Researcher: How does a small protein grip a surface that mixes greasy patches, an exposed strand edge and long, charged side chains? That is the problem posed by this site on phosphopantetheine adenylyltransferase from a Thermoprotei archaeon.

The target sequence is: MFKKVCLGGTFSIFHKGHKKLLLKASQLSRRLIVGVTSDEYAKSLRKCHPVEAFEKRVEKIKKFLETLQVSFKIVKLHDPYGPAVYDEELEAIVVSSETLPTALKINQVRRKKGLRPLTIYVVEWVLAENGLRYSSTAIWRGLVATS

The starting binder, a 71-residue minibinder, is: MEIPLKDLTAQQTDLMLQVVAAANSKDPDKEFQKFLKKNPSKMSKKFRALAKRLFAFLKKFYQAKRKAANQ

The two are predicted to dock like this:
Amino acid sequence: MFKKVCLGGTFSIFHKGHKKLLLKASQLSRRLIVGVTSDEYAKSLRKCHPVEAFEKRVEKIKKFLETLQVSFKIVKLHDPYGPAVYDEELEAIVVSSETLPTALKINQVRRKKGLRPLTIYVVEWVLAENGLRYSSTAIWRGLVATS
Amino acid sequence: MEIPLKDLTAQQTDLMLQVVAAANSKDPDKEFQKFLKKNPSKMSKKFRALAKRLFAFLKKFYQAKRKAANQ
Repeated sequence: MFKKVCLGGTFSIFHKGHKKLLLKASQLSRRLIVGVTSDEYAKSLRKCHPVEAFEKRVEKIKKFLETLQVSFKIVKLHDPYGPAVYDEELEAIVVSSETLPTALKINQVRRKKGLRPLTIYVVEWVLAENGLRYSSTAIWRGLVATS
Repeated sequence: MEIPLKDLTAQQTDLMLQVVAAANSKDPDKEFQKFLKKNPSKMSKKFRALAKRLFAFLKKFYQAKRKAANQ
């Protein structure tokens, strides 16, 4: 068990792939830091789908996390790094293909600060029954269900 | 499938960012072959195998993302 684990993302539209990331993080530690992009920062990322308001996204994340046996803290992200570049208690980060580059860059910054690099867990996407990957874009296009 | 990246050196972290860049390029296979040739003695067999796994995984993601963005 790691002392503390993080993951970050926009988490909109919320789907089984996001749940897999959160579940994996809960299996790695009893203490999670979940970074959620602000509305302003999420807009700057130019997503190919609509993005729900920050509070709505956080509500969905909290409802899912409350079904797991973990302690968690939601942190609003105004940048790609958040607390991951300064929190000494963090030991691991859970990523998808989308967020893997950010985790690698976080470790470059952590090393420059003399902090231990995070162990990175890259989680494979979740396939729907039709063989397509769960993604917010696929849901927006009606190719897979939200749940 | 989960791919743990534990205890990467600073050099290995930089090399993995090059793998990401190759996967996100216009011609991922060409750029990844250039990456492998440019760094042949800098990578253990274990790290090279890891890079190949991540490249294949990332290539599929970036191709799908680029296709979605063009629609």

Modeller: All the structures and binding effects we discuss are computed, not measured. The binder lays a short strand along target I120 to V122, its first helix against target P101 to R111, and its third helix across target S97, L100 and W125. Each mutant is compared with the template, the best binder so far, and only an improvement replaces it.

Researcher: Binder K67 only grazes target R141. Does K67R leave the binder holding the target better or worse?

Modeller: Neither; predicted binding is about equal. The arginine finds no steady partner, and binder L5 slips off target V122. Exchanging positive charges at this fringe seems to matter little.

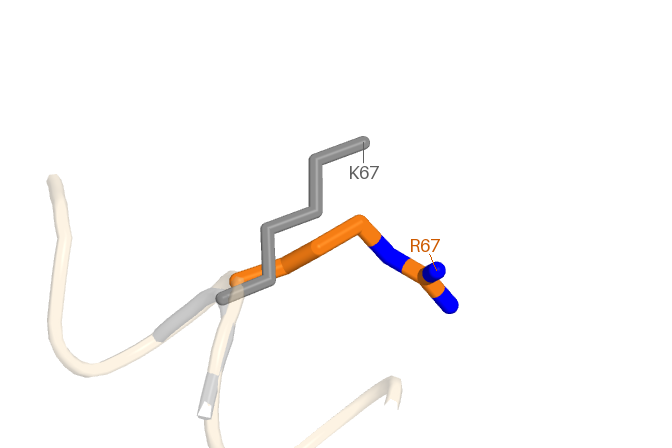
K67R, with the old side chain gray and the new one orange; target residues, blue in the close-ups, are too distant to appear here. Each close-up shows one of several predicted models, with close polar atoms joined by dashes; some don't hold up in repeat predictions, and the text doesn't count them.

Researcher: Binder A10 brushes target R111, and binder K60 rests on target W125. Is A10Q/K60W likely to be harmful?

Modeller: Yes, it is predicted to be. Glutamine still only brushes R111, and tryptophan still rests on W125. The contacts don't explain the loss, and neither substitution can be singled out.

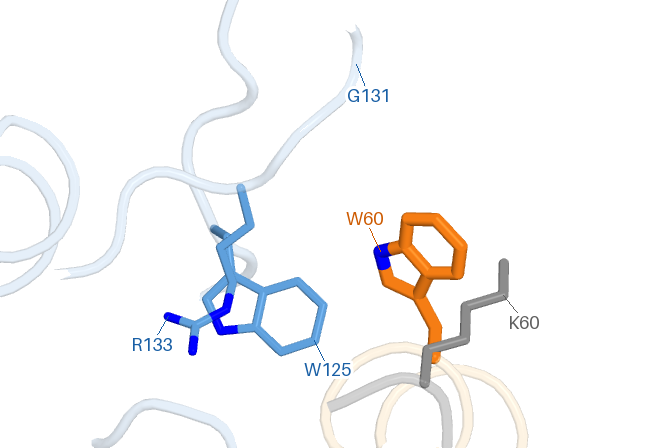
K60W beside target W125, G131 and R133.

Researcher: Binder A68 hydrogen-bonds through its backbone to target R141. Which way does A68W push binding?

Modeller: Nowhere, in the prediction. The ring lies against target T137, R141 and L143, and the backbone bond survives. There is apparently room for bulk, but filling it is not enough.

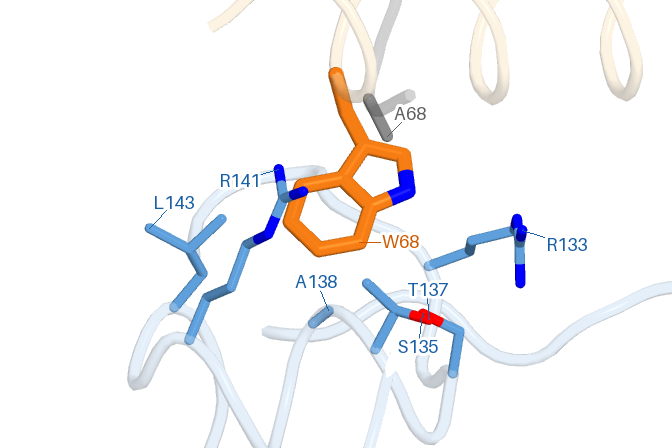
A68W near target T137, R141 and L143.

Researcher: Binder M1 lies against target E124 and makes backbone hydrogen bonds with it. True or false: M1L weakens binding.

Modeller: False; modelled binding barely shifts. Leucine loses the packing but keeps a backbone bond to E124, so the methionine side chain probably contributes little.

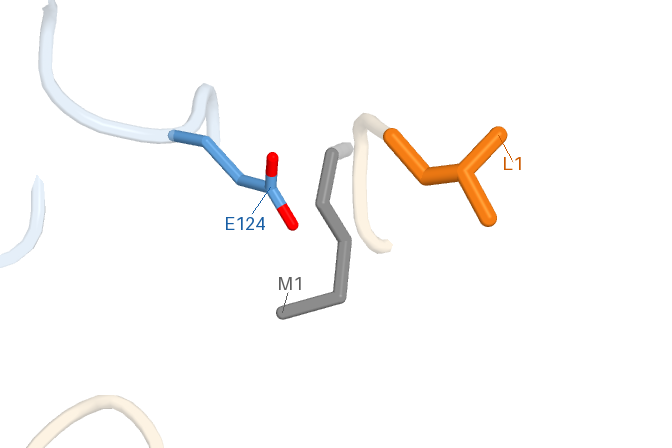
M1L next to target E124.

Researcher: Binder A69 has only a glancing contact with target C48. Is A69S affinity-enhancing, affinity-reducing or affinity-neutral?

Modeller: Neutral, as computed. The serine's backbone bonds to target R141, but a bond near the chain's end may be too exposed to water to count.

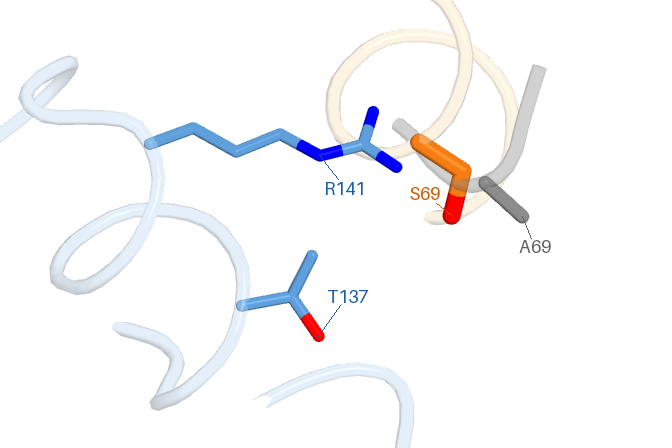
A69S near target T137 and R141.

Researcher: Binder L8 bonds through its backbone to target R111, and binder Q71 skims target R141. Is L8M/Q71N an upgrade?

Modeller: More of a predicted sidegrade. Methionine keeps the R111 bond, and asparagine's backbone reaches R141. Neither bond needs a particular side chain, which may explain the indifference. The starting binder remains the template.

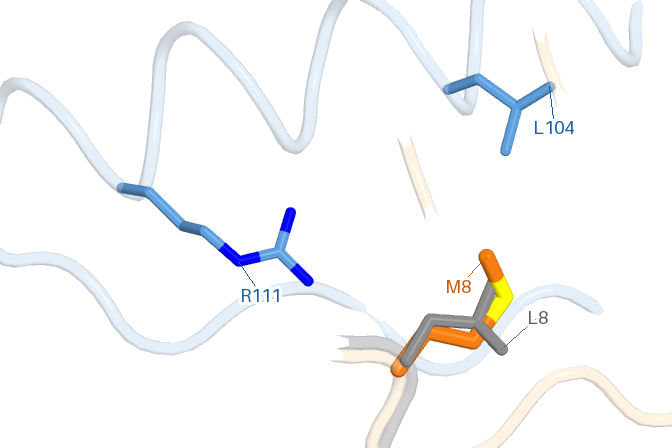
L8M beside target L104 and R111.

Researcher: Binder L17 nestles against target L104 and K105. Tell me whether L17Y grips the target better or worse than the template does.

Modeller: Far worse, by prediction. Tyrosine keeps L104 but loses K105. Leucine suits the hydrocarbon stem of a lysine, whereas a long, rigid ring with a polar tip probably fits poorly between these helices.

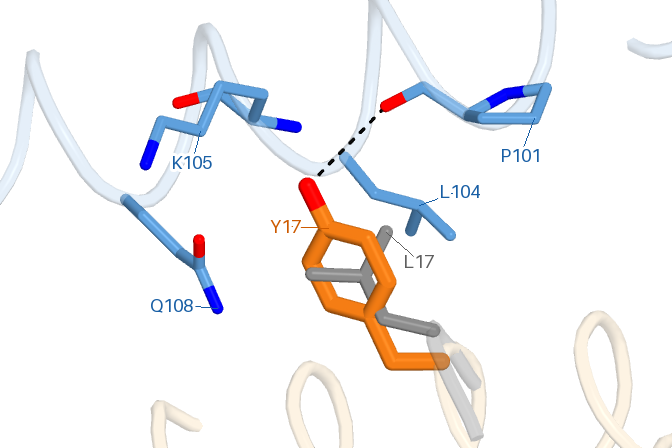
L17Y among target P101, L104, K105 and Q108.

Researcher: Binder T9, in the loop before the first helix, hardly reaches target R111. Is T9A likely to hurt?

Modeller: Yes, predicted binding falls. The binder adopts a different pose, with alanine against target P117 and T119. Threonine's hydroxyl may cap the start of the helix and so help position it.

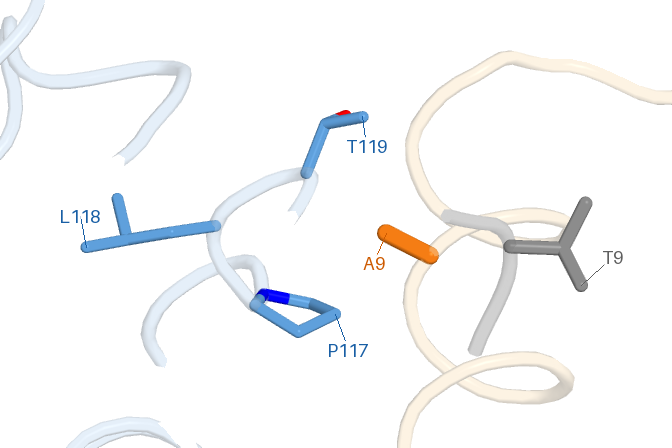
T9A near target P117, L118 and T119.

Researcher: T9N/L58F changes that same threonine and binder L58, which sits on target S97 and L100. In which direction does binding move?

Modeller: Sharply downward in the model. Asparagine only grazes R111, and phenylalanine keeps the leucine's partners. Binder L5 shifts from target V122 to L100, binder L17 gains target Q108, and binder K60 leaves target W125. The ring may crowd the interface, or the loop may miss its hydroxyl; the pair can't tell us which.

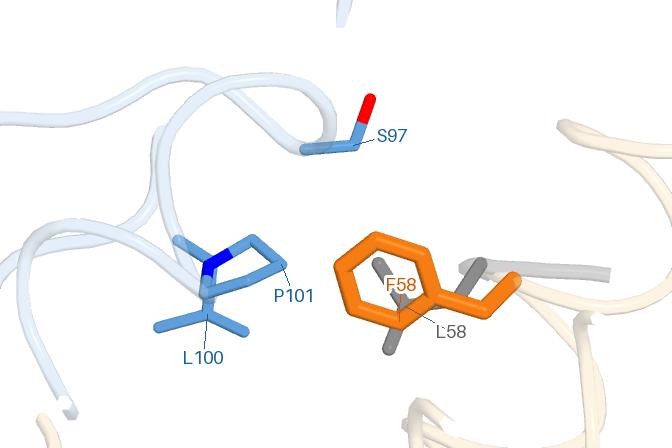
L58F against target S97, L100 and P101.

Researcher: Binder L5 pairs its backbone with target I120 and packs against I120 and V122. True or false: L5E makes a weaker binder.

Modeller: True, it is expected to be weaker. Glutamate merely brushes target T119. Binder I3 loses its backbone pairing with target V122, as does binder M1 with target E124, despite some new packing nearby. A charge probably cannot settle on this greasy patch, which unseats the strand.

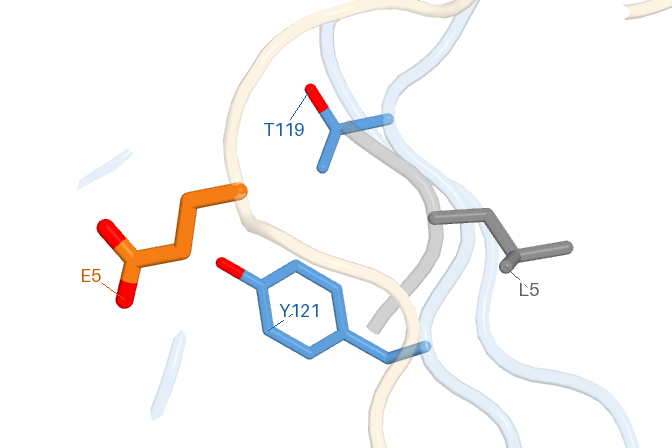
L5E near target T119 and Y121.

Researcher: Binder F61 covers target S97 and E98. How would you categorise F61L?

Modeller: As affinity-reducing in the prediction. Leucine touches target S97 and W125 but gives up E98. Binder Y62 picks up S97, while binder K60 loses W125. The broad ring probably spans this surface better.

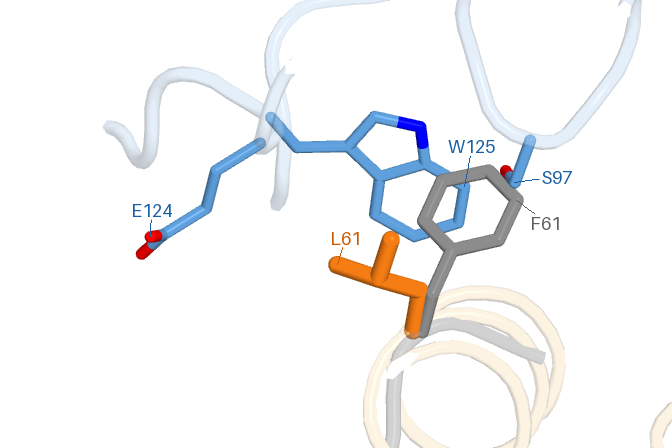
F61L with target S97, E124 and W125.

Researcher: Binder L8 has its backbone bond to target R111, and binder A10 scarcely meets that arginine. Is L8V/A10L an upgrade?

Modeller: No, a large predicted downgrade. Valine keeps the bond and leucine reaches target Q108, but binder T13 loses its hydrogen bond to R111, and binder L5 leaves target V122. Either substitution might be distorting the turn into the helix.

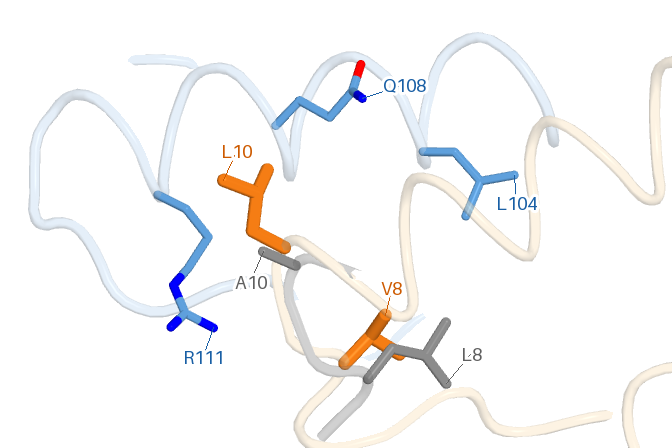
L8V/A10L beside target L104, Q108 and R111.

Researcher: Again, binder A10 lies at the edge of target R111, and binder K60 on target W125. Does the binder fare better or worse with A10D/K60W?

Modeller: Much worse, as modelled. Tryptophan stays on W125, and aspartate forms a salt bridge with R111, but binder L8 loses its bond to that arginine. A10Q/K60W suffered less, which suggests aspartate adds harm, perhaps by drawing R111 away from the loop.

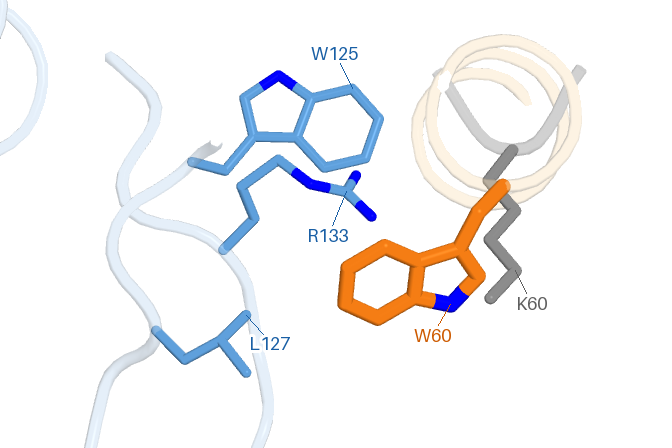
K60W near target W125, L127 and R133.

Researcher: Is T9S, replacing the binder threonine that skims target R111, likely to be harmful?

Modeller: No, it is predicted to be neutral. Serine's backbone bonds to R111, while binder L17 loses target K105. Serine keeps the hydroxyl that alanine and asparagine lack, which fits a role for that group. The template is unchanged.

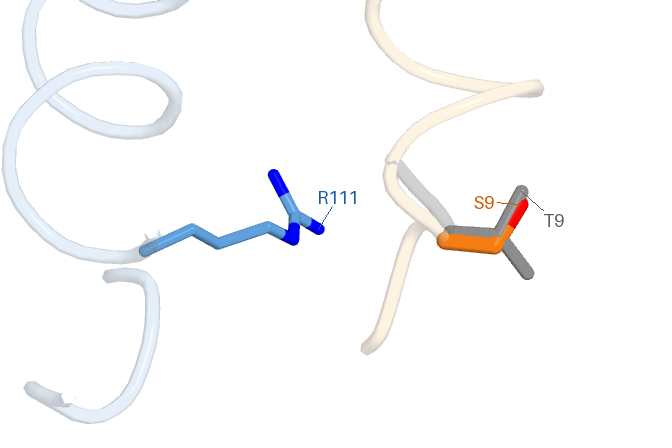
T9S next to target R111.

Researcher: Binder A64 has no steady partner, and binder A68 has its backbone bond to target R141. Where does A64E/A68L push binding?

Modeller: Upward in the prediction, so this mutant becomes the template. Glutamate lies along target R133, forms a salt bridge with it and bonds to its backbone. Leucine adds packing on target T137 and keeps the R141 bond, though binder L5 loses target V122. Together they probably anchor more of the third helix, but neither appears alone, so the credit stays shared.

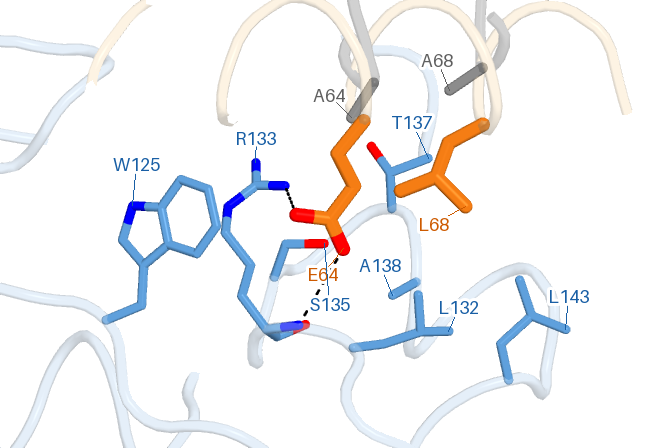
A64E/A68L near target R133, S135, T137 and L143.

Researcher: Binder P4, in the strand, leans on target Y121. True or false: P4I weakens binding.

Modeller: False, predicted binding strengthens, and P4I joins A64E/A68L in the template. Isoleucine still leans on Y121, and packing appears between binder I3 and target V122, and between binder L54 and target L100. Branched isoleucine favors an extended backbone, while proline constrains it, so the strand probably seats better.

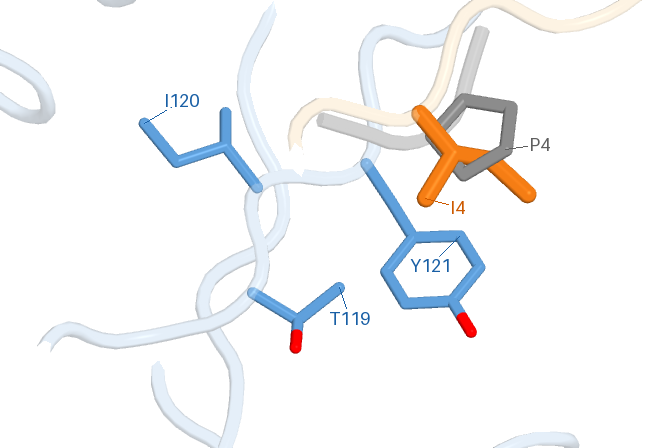
P4I alongside target T119, I120 and Y121.

Researcher: In this template, binder M1 has a backbone bond to target E124, and binder F57 contacts target S97, V122, E124 and W125. Which category fits M1S/F57V?

Modeller: Affinity-neutral, as computed, so it is not carried forward. Serine only grazes E124, and valine barely reaches S97 and W125. The contacts don't explain why losing so much costs so little.

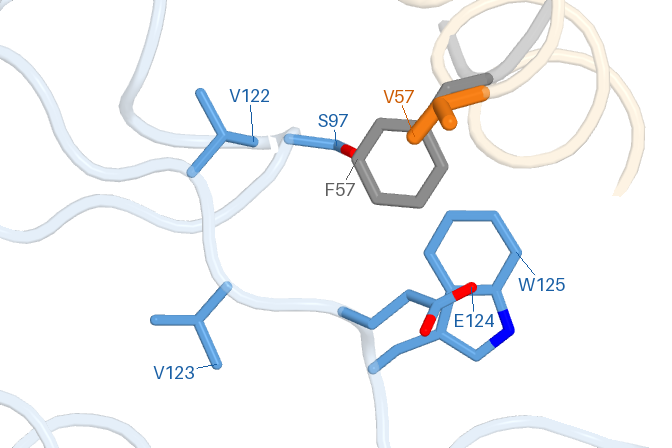
F57V facing target S97, V122, E124 and W125.

Researcher: Which binder comes out best overall?

Modeller: The one carrying P4I/A64E/A68L. It is predicted to bind far better than the starting binder, and its interface is modelled with confidence.

Its sequence is: MEIILKDLTAQQTDLMLQVVAAANSKDPDKEFQKFLKKNPSKMSKKFRALAKRLFAFLKKFYQEKRKLANQ

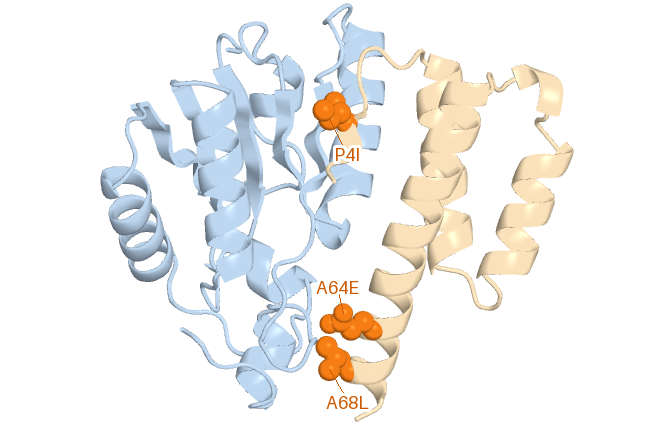
The final complex, with the target pale blue, the binder pale orange and the side chains from P4I/A64E/A68L as orange spheres.

Researcher: What does this target want from a binder?

Modeller: The predictions favor a hydrophobic strand paired with target I120 to V122, with isoleucine at binder position 4 and leucine at 5. They favor a small hydroxyl side chain at binder 9, and a loop and helix that hold target R111 through binder L8 and T13. Leucine at binder 17 suits target L104 and K105, and an aromatic ring at binder 61 suits target S97 and E98. Further along, they favor the combination of glutamate at binder 64, facing target R133, and leucine at 68, on target T137.

They argue against a charge at binder 5, tyrosine at 17, alanine at 9 and leucine at 61. Keeping binder A10, L58 and K60 is prudent, although the evidence there comes only from paired substitutions. Extra contacts are no guarantee: the predictions favor those that extend the interface while leaving the strand pairing and the bonds to target R111 intact.